# Side-chain changes in a minibinder against TusB

The target is the sulfur relay protein TusB from Photobacterium.

Target sequence: MLHIFTSSPFQSRALEQSLSTIVADDAVLLIQDAVLAITANFDALTVLRDQGITISVLLPDLHARGLVGRLGEGFEGVDYQGFVSLTEAHETQMKWD

Starting binder sequence: SAYEMQQLKIVADIINYLKEQLKKAPGSKDVIADLKTLKGLYRELIKKYRVPITKDMEDTLSN

Backbone model:
Amino acid sequence: MLHIFTSSPFQSRALEQSLSTIVADDAVLLIQDAVLAITANFDALTVLRDQGITISVLLPDLHARGLVGRLGEGFEGVDYQGFVSLTEAHETQMKWD
Amino acid sequence: SAYEMQQLKIVADIINYLKEQLKKAPGSKDVIADLKTLKGLYRELIKKYRVPITKDMEDTLSN
Repeated sequence: MLHIFTSSPFQSRALEQSLSTIVADDAVLLIQDAVLAITANFDALTVLRDQGITISVLLPDLHARGLVGRLGEGFEGVDYQGFVSLTEAHETQMKWD
Repeated sequence: SAYEMQQLKIVADIINYLKEQLKKAPGSKDVIADLKTLKGLYRELIKKYRVPITKDMEDTLSN
């Protein structure tokens, strides 16, 4: 399953709430305001990485917020083609706000 | 198929999000370019999946 997050982790508990749902073969994609997750150390992201979950971040949304230069290790940047490829790689998707 | 329609829905939702961002910032070159790119990908998926174009798809592709 691909889990898509759209809301800022500073204002939404969606990442924390997702920990009971996300399993080993799932993937995470951060889009829109959820890309703000790269600006701090959120425990939920550490838990997901420790489970082997790939955390992808939409590059256009980082660019829109002036954050492209802050993308670090532990996140995989994807463009719109990479986003489409991720949605095609998983039979199901869940959107978290 | 239901899988392909779900993929189109996901891409359409992002296109509609960008349209709302453009209403807030009508001259944004970045949002205009992003819309063009993502609408292009949406058209490619419609072709790849060989689905008939619906009214919702036409509305998504419109300005």

All structures and binding effects here are computed predictions, not experimental findings.

## Candidate 1: I10L

The predicted interaction with the target benefits from I10L. In the starting design, Ile10 on the binder's first helix rests against target Phe83 and Gln93. Leucine keeps Gln93 and trades Phe83 for Ile4, Thr87 and Lys95. The two side chains are isomers, so the gain probably comes from shape: leucine branches farther from the backbone. This candidate becomes the reference, the design on which changes are made and judged until a better one replaces it.

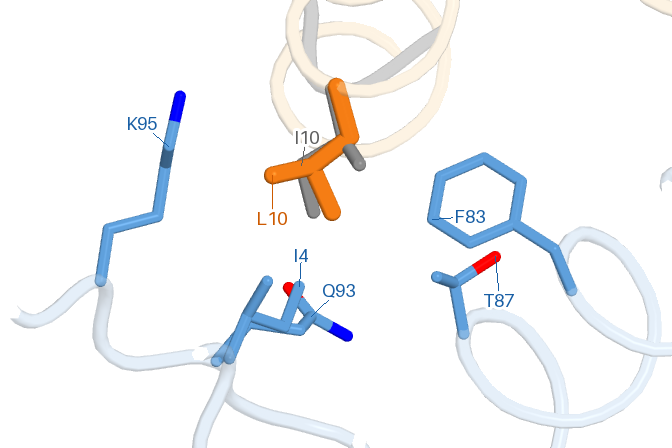
I10L, with the old side chain in gray, the new one in orange, and target Ile4, Phe83, Thr87, Gln93 and Lys95 in blue. In every panel, a dashed line is a polar contact in that particular model; a bond that most other predictions lack is treated as absent in the text.

## Candidate 2: Y17T

With Y17T, predicted binding moves sharply downward. Binder Tyr17, on the first helix, lies against target Gln32 and hydrogen-bonds to Arg65. Threonine only grazes Gln32. It also has a hydroxyl, but is apparently too short to deliver it to the arginine.

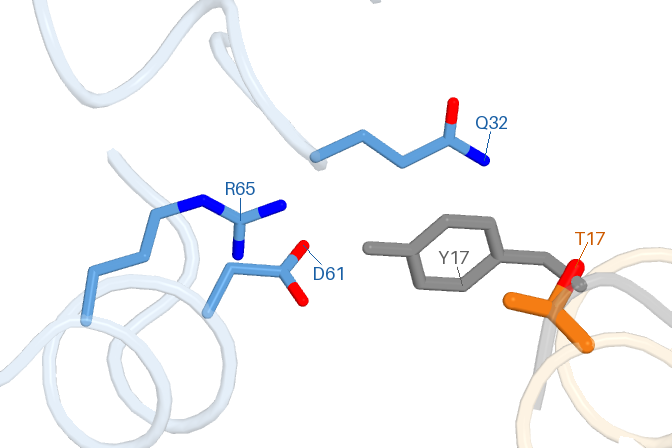
Y17T beside target Gln32, Asp61 and Arg65.

## Candidate 3: L41F

L41F greatly weakens modelled affinity. Leu41, on the binder's second helix, contacts target Tyr80 and Gln81, whereas phenylalanine meets Val84, Thr87 and Glu88. The binder shifts, and its Tyr3 and Gln7 lose hydrogen bonds to target Glu88 and Thr87, respectively. The ring seems to fit only by disturbing the rest of the interface.

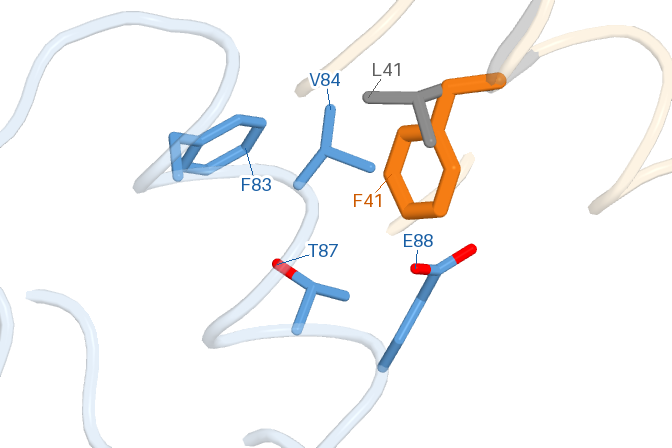
L41F with target Phe83, Val84, Thr87 and Glu88, the old binder overlaid on the new pose.

## Candidate 4: V11M

The prediction classes V11M as strongly affinity-reducing. Val11, on the binder's first helix, just brushes target Phe83 and Val84, while methionine packs against both. However, binder Leu10 leaves target Gln93, and binder Asp34 loses its hydrogen bond to target Tyr80. The extra bulk may unsettle how the helices sit.

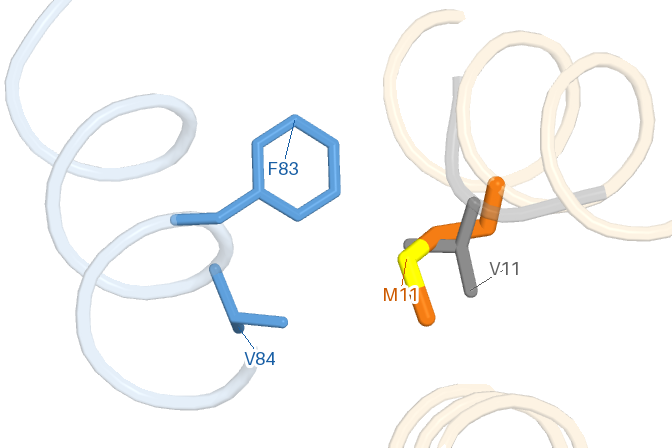
V11M facing target Phe83 and Val84.

## Candidate 5: L10Y and L38Y

The modelled interaction suffers badly when L10Y and L38Y come together. In the reference, binder Leu10 sits among target Ile4, Thr87, Gln93 and Lys95, and Leu38 on the second helix meets target Tyr80. The candidate cannot be placed reliably on the target. Crowding by the larger rings is plausible, but neither change can be blamed individually.

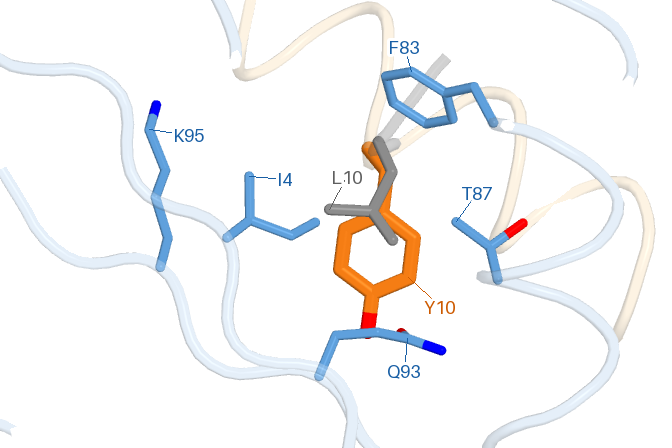
L10Y with target Ile4, Phe83, Thr87, Gln93 and Lys95.

## Candidate 6: L10M

For L10M, the direction of predicted binding is steeply downward. Methionine keeps target Thr87 and Gln93 and picks up Phe83, but loses Ile4 and Lys95. Isoleucine misses those two as well, which suggests that this site needs leucine's shape as well as its hydrophobicity.

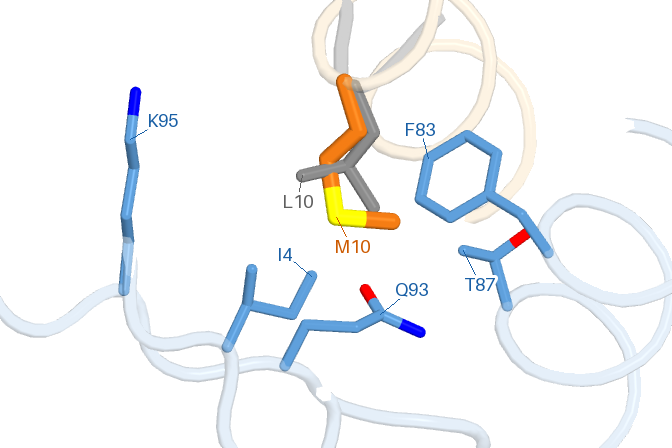
L10M among target Ile4, Phe83, Thr87, Gln93 and Lys95.

## Candidate 7: D13P

D13P is expected to weaken affinity severely. Binder Asp13 forms a salt bridge with target Lys95, while proline makes no lasting contact. The hydrogen bond from binder Asp34 to target Tyr80 also disappears. Proline lacks the backbone NH that a helix relies on, so it may distort the first helix besides removing the charge.

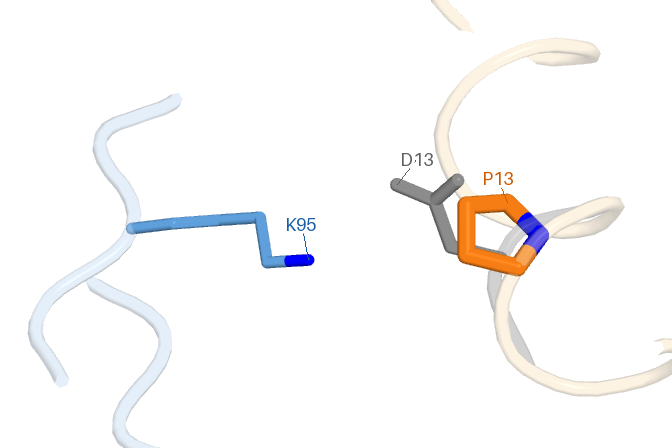
D13P opposite target Lys95.

## Candidate 8: Q7K

Q7K is predicted to be affinity-enhancing. Gln7, on the binder's first helix, packs and hydrogen-bonds with target Thr87. Lysine bonds to the backbone of Thr87, His90 and Glu91 while lying along Thr87 and Glu88. Its charged tip probably suits a cluster of carbonyl oxygens where the target's helix gives way to a loop. The reference now carries I10L and Q7K.

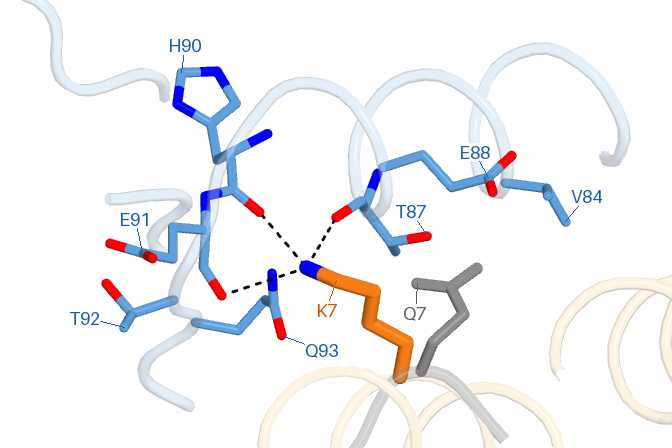
Q7K with target residues including Thr87, Glu88, His90 and Glu91.

## Candidate 9: K7Q and L38D

The computed interaction suffers heavily under K7Q and L38D. No trustworthy arrangement emerges to compare with binder Lys7's hydrogen bonds or Leu38's packing against target Tyr80. Because K7Q alone would restore the previous reference, which does dock, the failure to dock points to L38D. Burying a charge against an aromatic ring is likely to be costly.

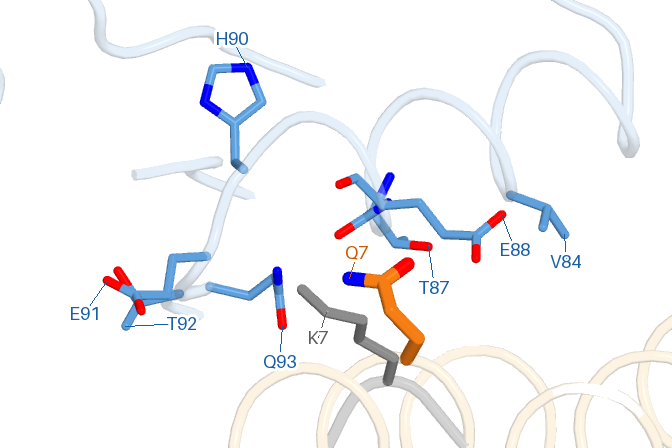
K7Q overlaid on the earlier design's pose, near target Thr87, Glu88, His90 and Glu91.

## Candidate 10: L18G

Predicted binding goes down with L18G. Binder Leu18 only skims target Tyr80, and glycine has no stable contact. Meanwhile, binder Leu10 swaps target Gln93 for Phe83. With so little direct contact lost, the cost may come from glycine's flexibility loosening the first helix.

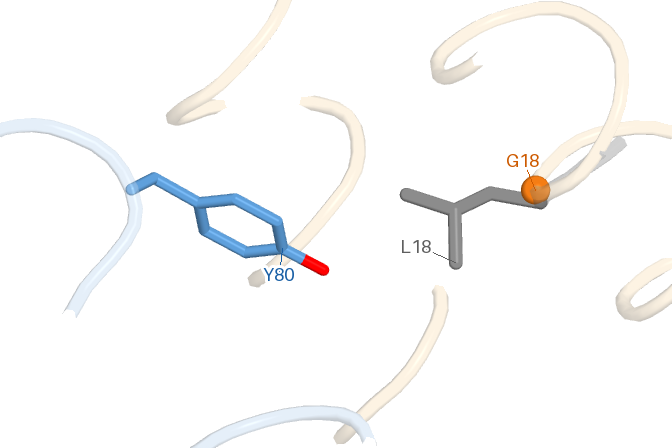
L18G near target Tyr80.

## Candidate 11: Y3F

Y3F leaves predicted affinity about as it is. Near the start of the binder's first helix, either ring rests on target Glu91 and Thr92, so the hydroxyl appears dispensable. The reference keeps Tyr3.

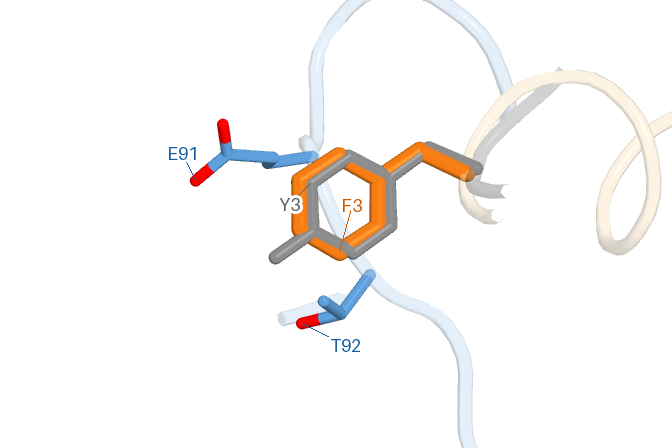
Y3F beside target Glu91 and Thr92.

## Candidate 12: D34F

D34F is computed to be strongly affinity-reducing. Asp34, on the binder's second helix, sits against target Tyr80. Phenylalanine might look like a good stacking partner, yet the candidate finds no dependable position on the target, leaving no new contacts to explain the loss.

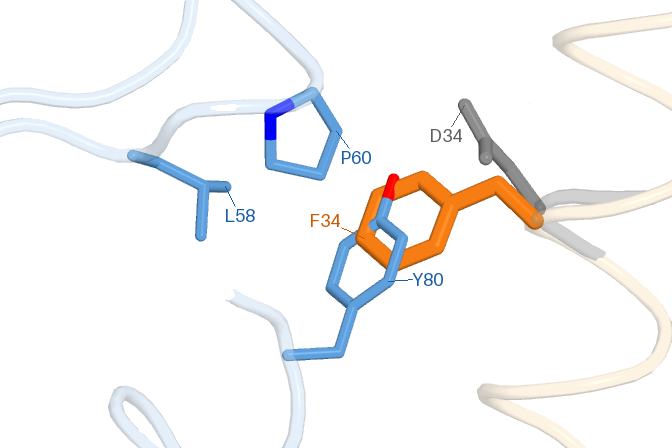
D34F overlaid on the earlier design's pose, with target Leu58, Pro60 and Tyr80.

## Candidate 13: Q6N and I14V

The predicted interaction benefits from Q6N and I14V together, both on the first helix. Binder position 6 stays in marginal contact with target Gln93, while Val14 keeps target Phe83 and gives up Ile31. Elsewhere, binder Leu10 gains target Phe83 and Thr87, and binder Leu38 also reaches Phe83. The shorter side chains may let the helices settle more snugly, though the credit cannot be divided. Both changes join the reference.

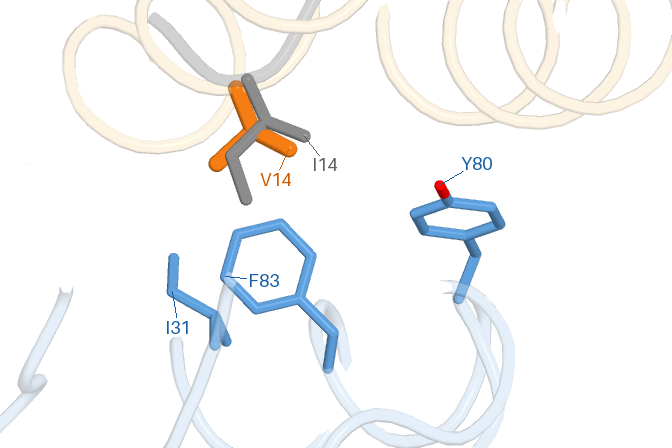
I14V with target Ile31, Tyr80 and Phe83.

## Candidate 14: N6Y

With N6Y, predicted binding moves in no clear direction. Tyrosine packs against target Gln93, which asparagine hardly reaches. However, binder Lys7 loses target Glu88, and binder Leu10 loses target Phe83 and Thr87. The gain and losses may cancel, and Asn6 stays.

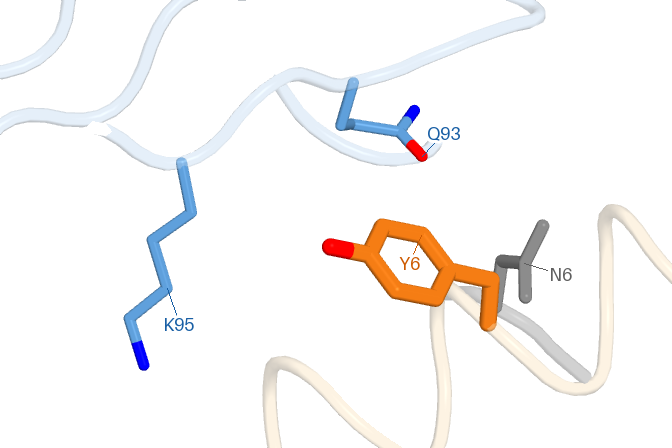
N6Y near target Gln93 and Lys95.

## Candidate 15: V11H

V11H weakens computed affinity. In the current reference, binder Val11 contacts target Phe83. Histidine adds Val84 and Thr87, with a hydrogen bond to the latter, while binder Lys7 loses target Glu88. As with methionine, a larger residue here touches more and fares worse, suggesting limited room.

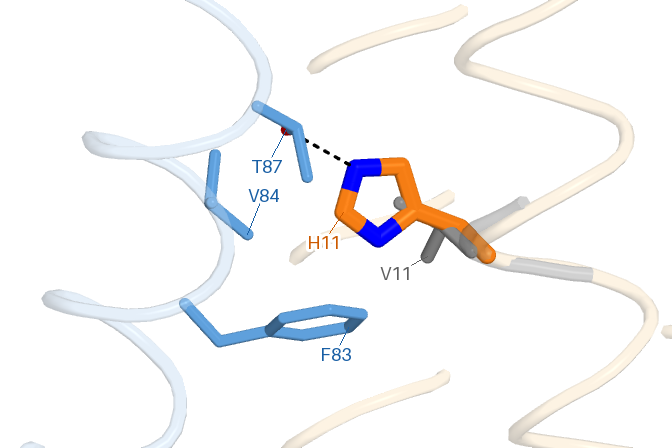
V11H against target Phe83, Val84 and Thr87.

## Candidate 16: K7L and Y17S

The pair K7L and Y17S is predicted to be strongly affinity-reducing. Binder Leu7 still lies on target Thr87 and Glu88 but cannot make lysine's hydrogen bonds to the backbone. Binder Ser17 bonds to target Gln32 but loses tyrosine's packing and its link to Arg65. Either loss could matter, and the second echoes Y17T.

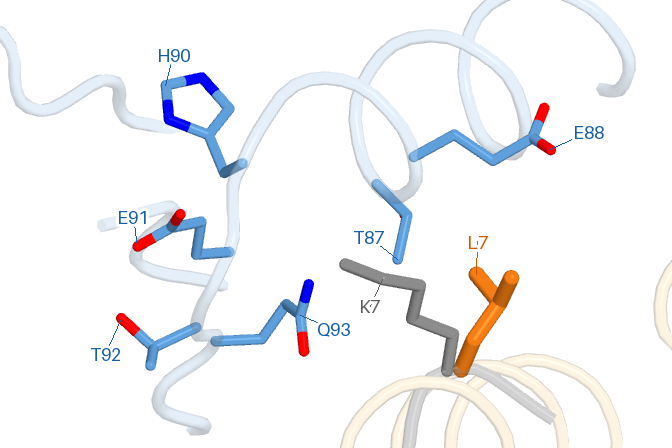
K7L with target residues including Thr87, Glu88, His90 and Glu91.

## Candidate 17: Y3N

The modelled interaction is essentially unaffected by Y3N. Asparagine replaces ring packing on target Glu91 and Thr92 with a hydrogen bond to Glu91, apparently an even trade. Tyr3 again remains in the reference.

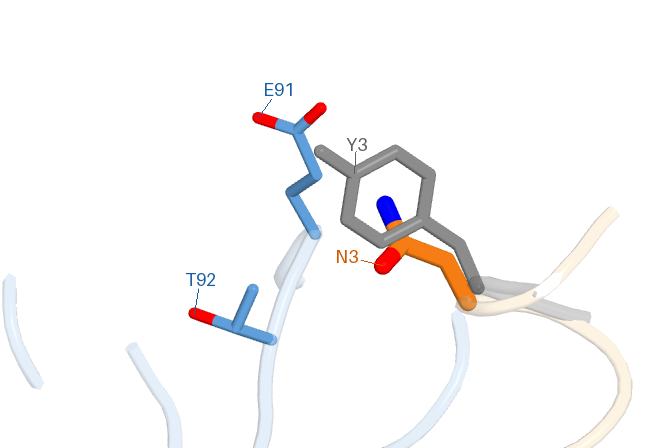
Y3N beside target Glu91 and Thr92.

## Candidate 18: D13I and L45Y

Expected binding falls sharply with D13I and L45Y. Binder Ile13 touches target Lys95 but cannot form the salt bridge. On the second helix, Tyr45 scarcely meets target Val84 and Glu88, where leucine packs against both. Binder Tyr3 also loses target Glu91 and Thr92. Lost charge pairing and poorer fit may both contribute.

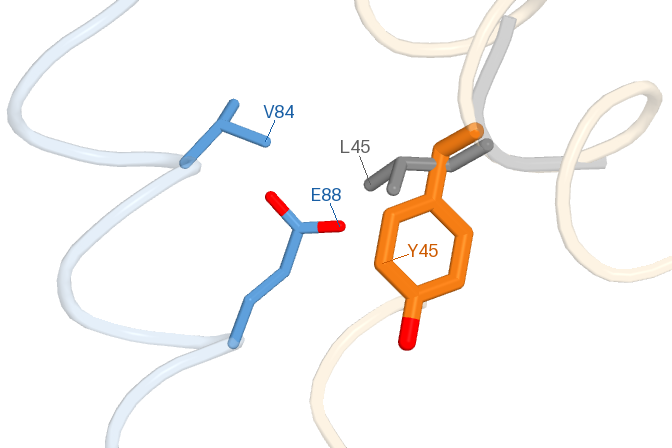
L45Y near target Val84 and Glu88.

## What the predictions favor against TusB

The best design is candidate 13, carrying Q6N, Q7K, I10L and I14V. Its predicted binding is far better than that of the starting design.

Final binder sequence: SAYEMNKLKLVADVINYLKEQLKKAPGSKDVIADLKTLKGLYRELIKKYRVPITKDMEDTLSN

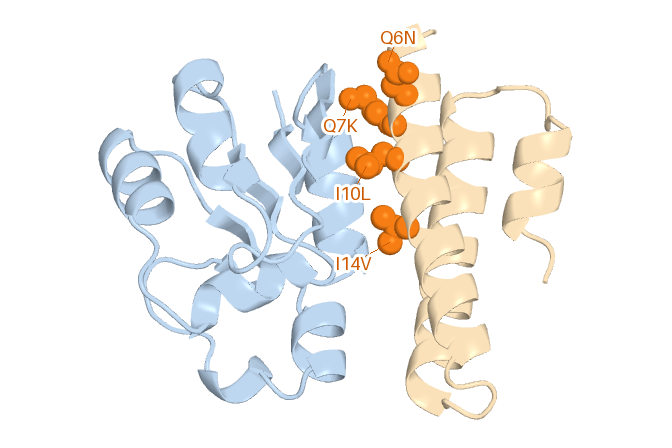
The final complex, with the target in pale blue, the binder in pale orange, and side chains that differ from the start as orange spheres.

On the binder's first helix, the predictions favor lysine at 7 to bond with the target backbone around His90, and leucine at 10 to fit among target Ile4, Phe83, Thr87 and Gln93. They also favor aspartate at 13 to pair with target Lys95, and tyrosine at 17 to reach target Gln32 and Arg65. Compact valines at 11 and 14 cover target Phe83, though I14V is tested only alongside Q6N. Binder positions 3 and 6 tolerate both aromatic and small polar residues.

On the second helix, the favored design keeps leucines at 38, 41 and 45 along the target surface from Tyr80 to Glu88, and aspartate at 34 beside Tyr80. Polar links from binder Asp30 to target His63, and from binder Lys48 and Tyr49 to target Glu88, are present but untested.

The predictions argue against extra bulk at binder position 11, aromatic replacements along the second helix's contact face, a negative charge at 38, short side chains at 17, and proline or glycine within the first helix. A larger side chain often adds contacts of its own while costing others, so each change has to be judged across the whole interface.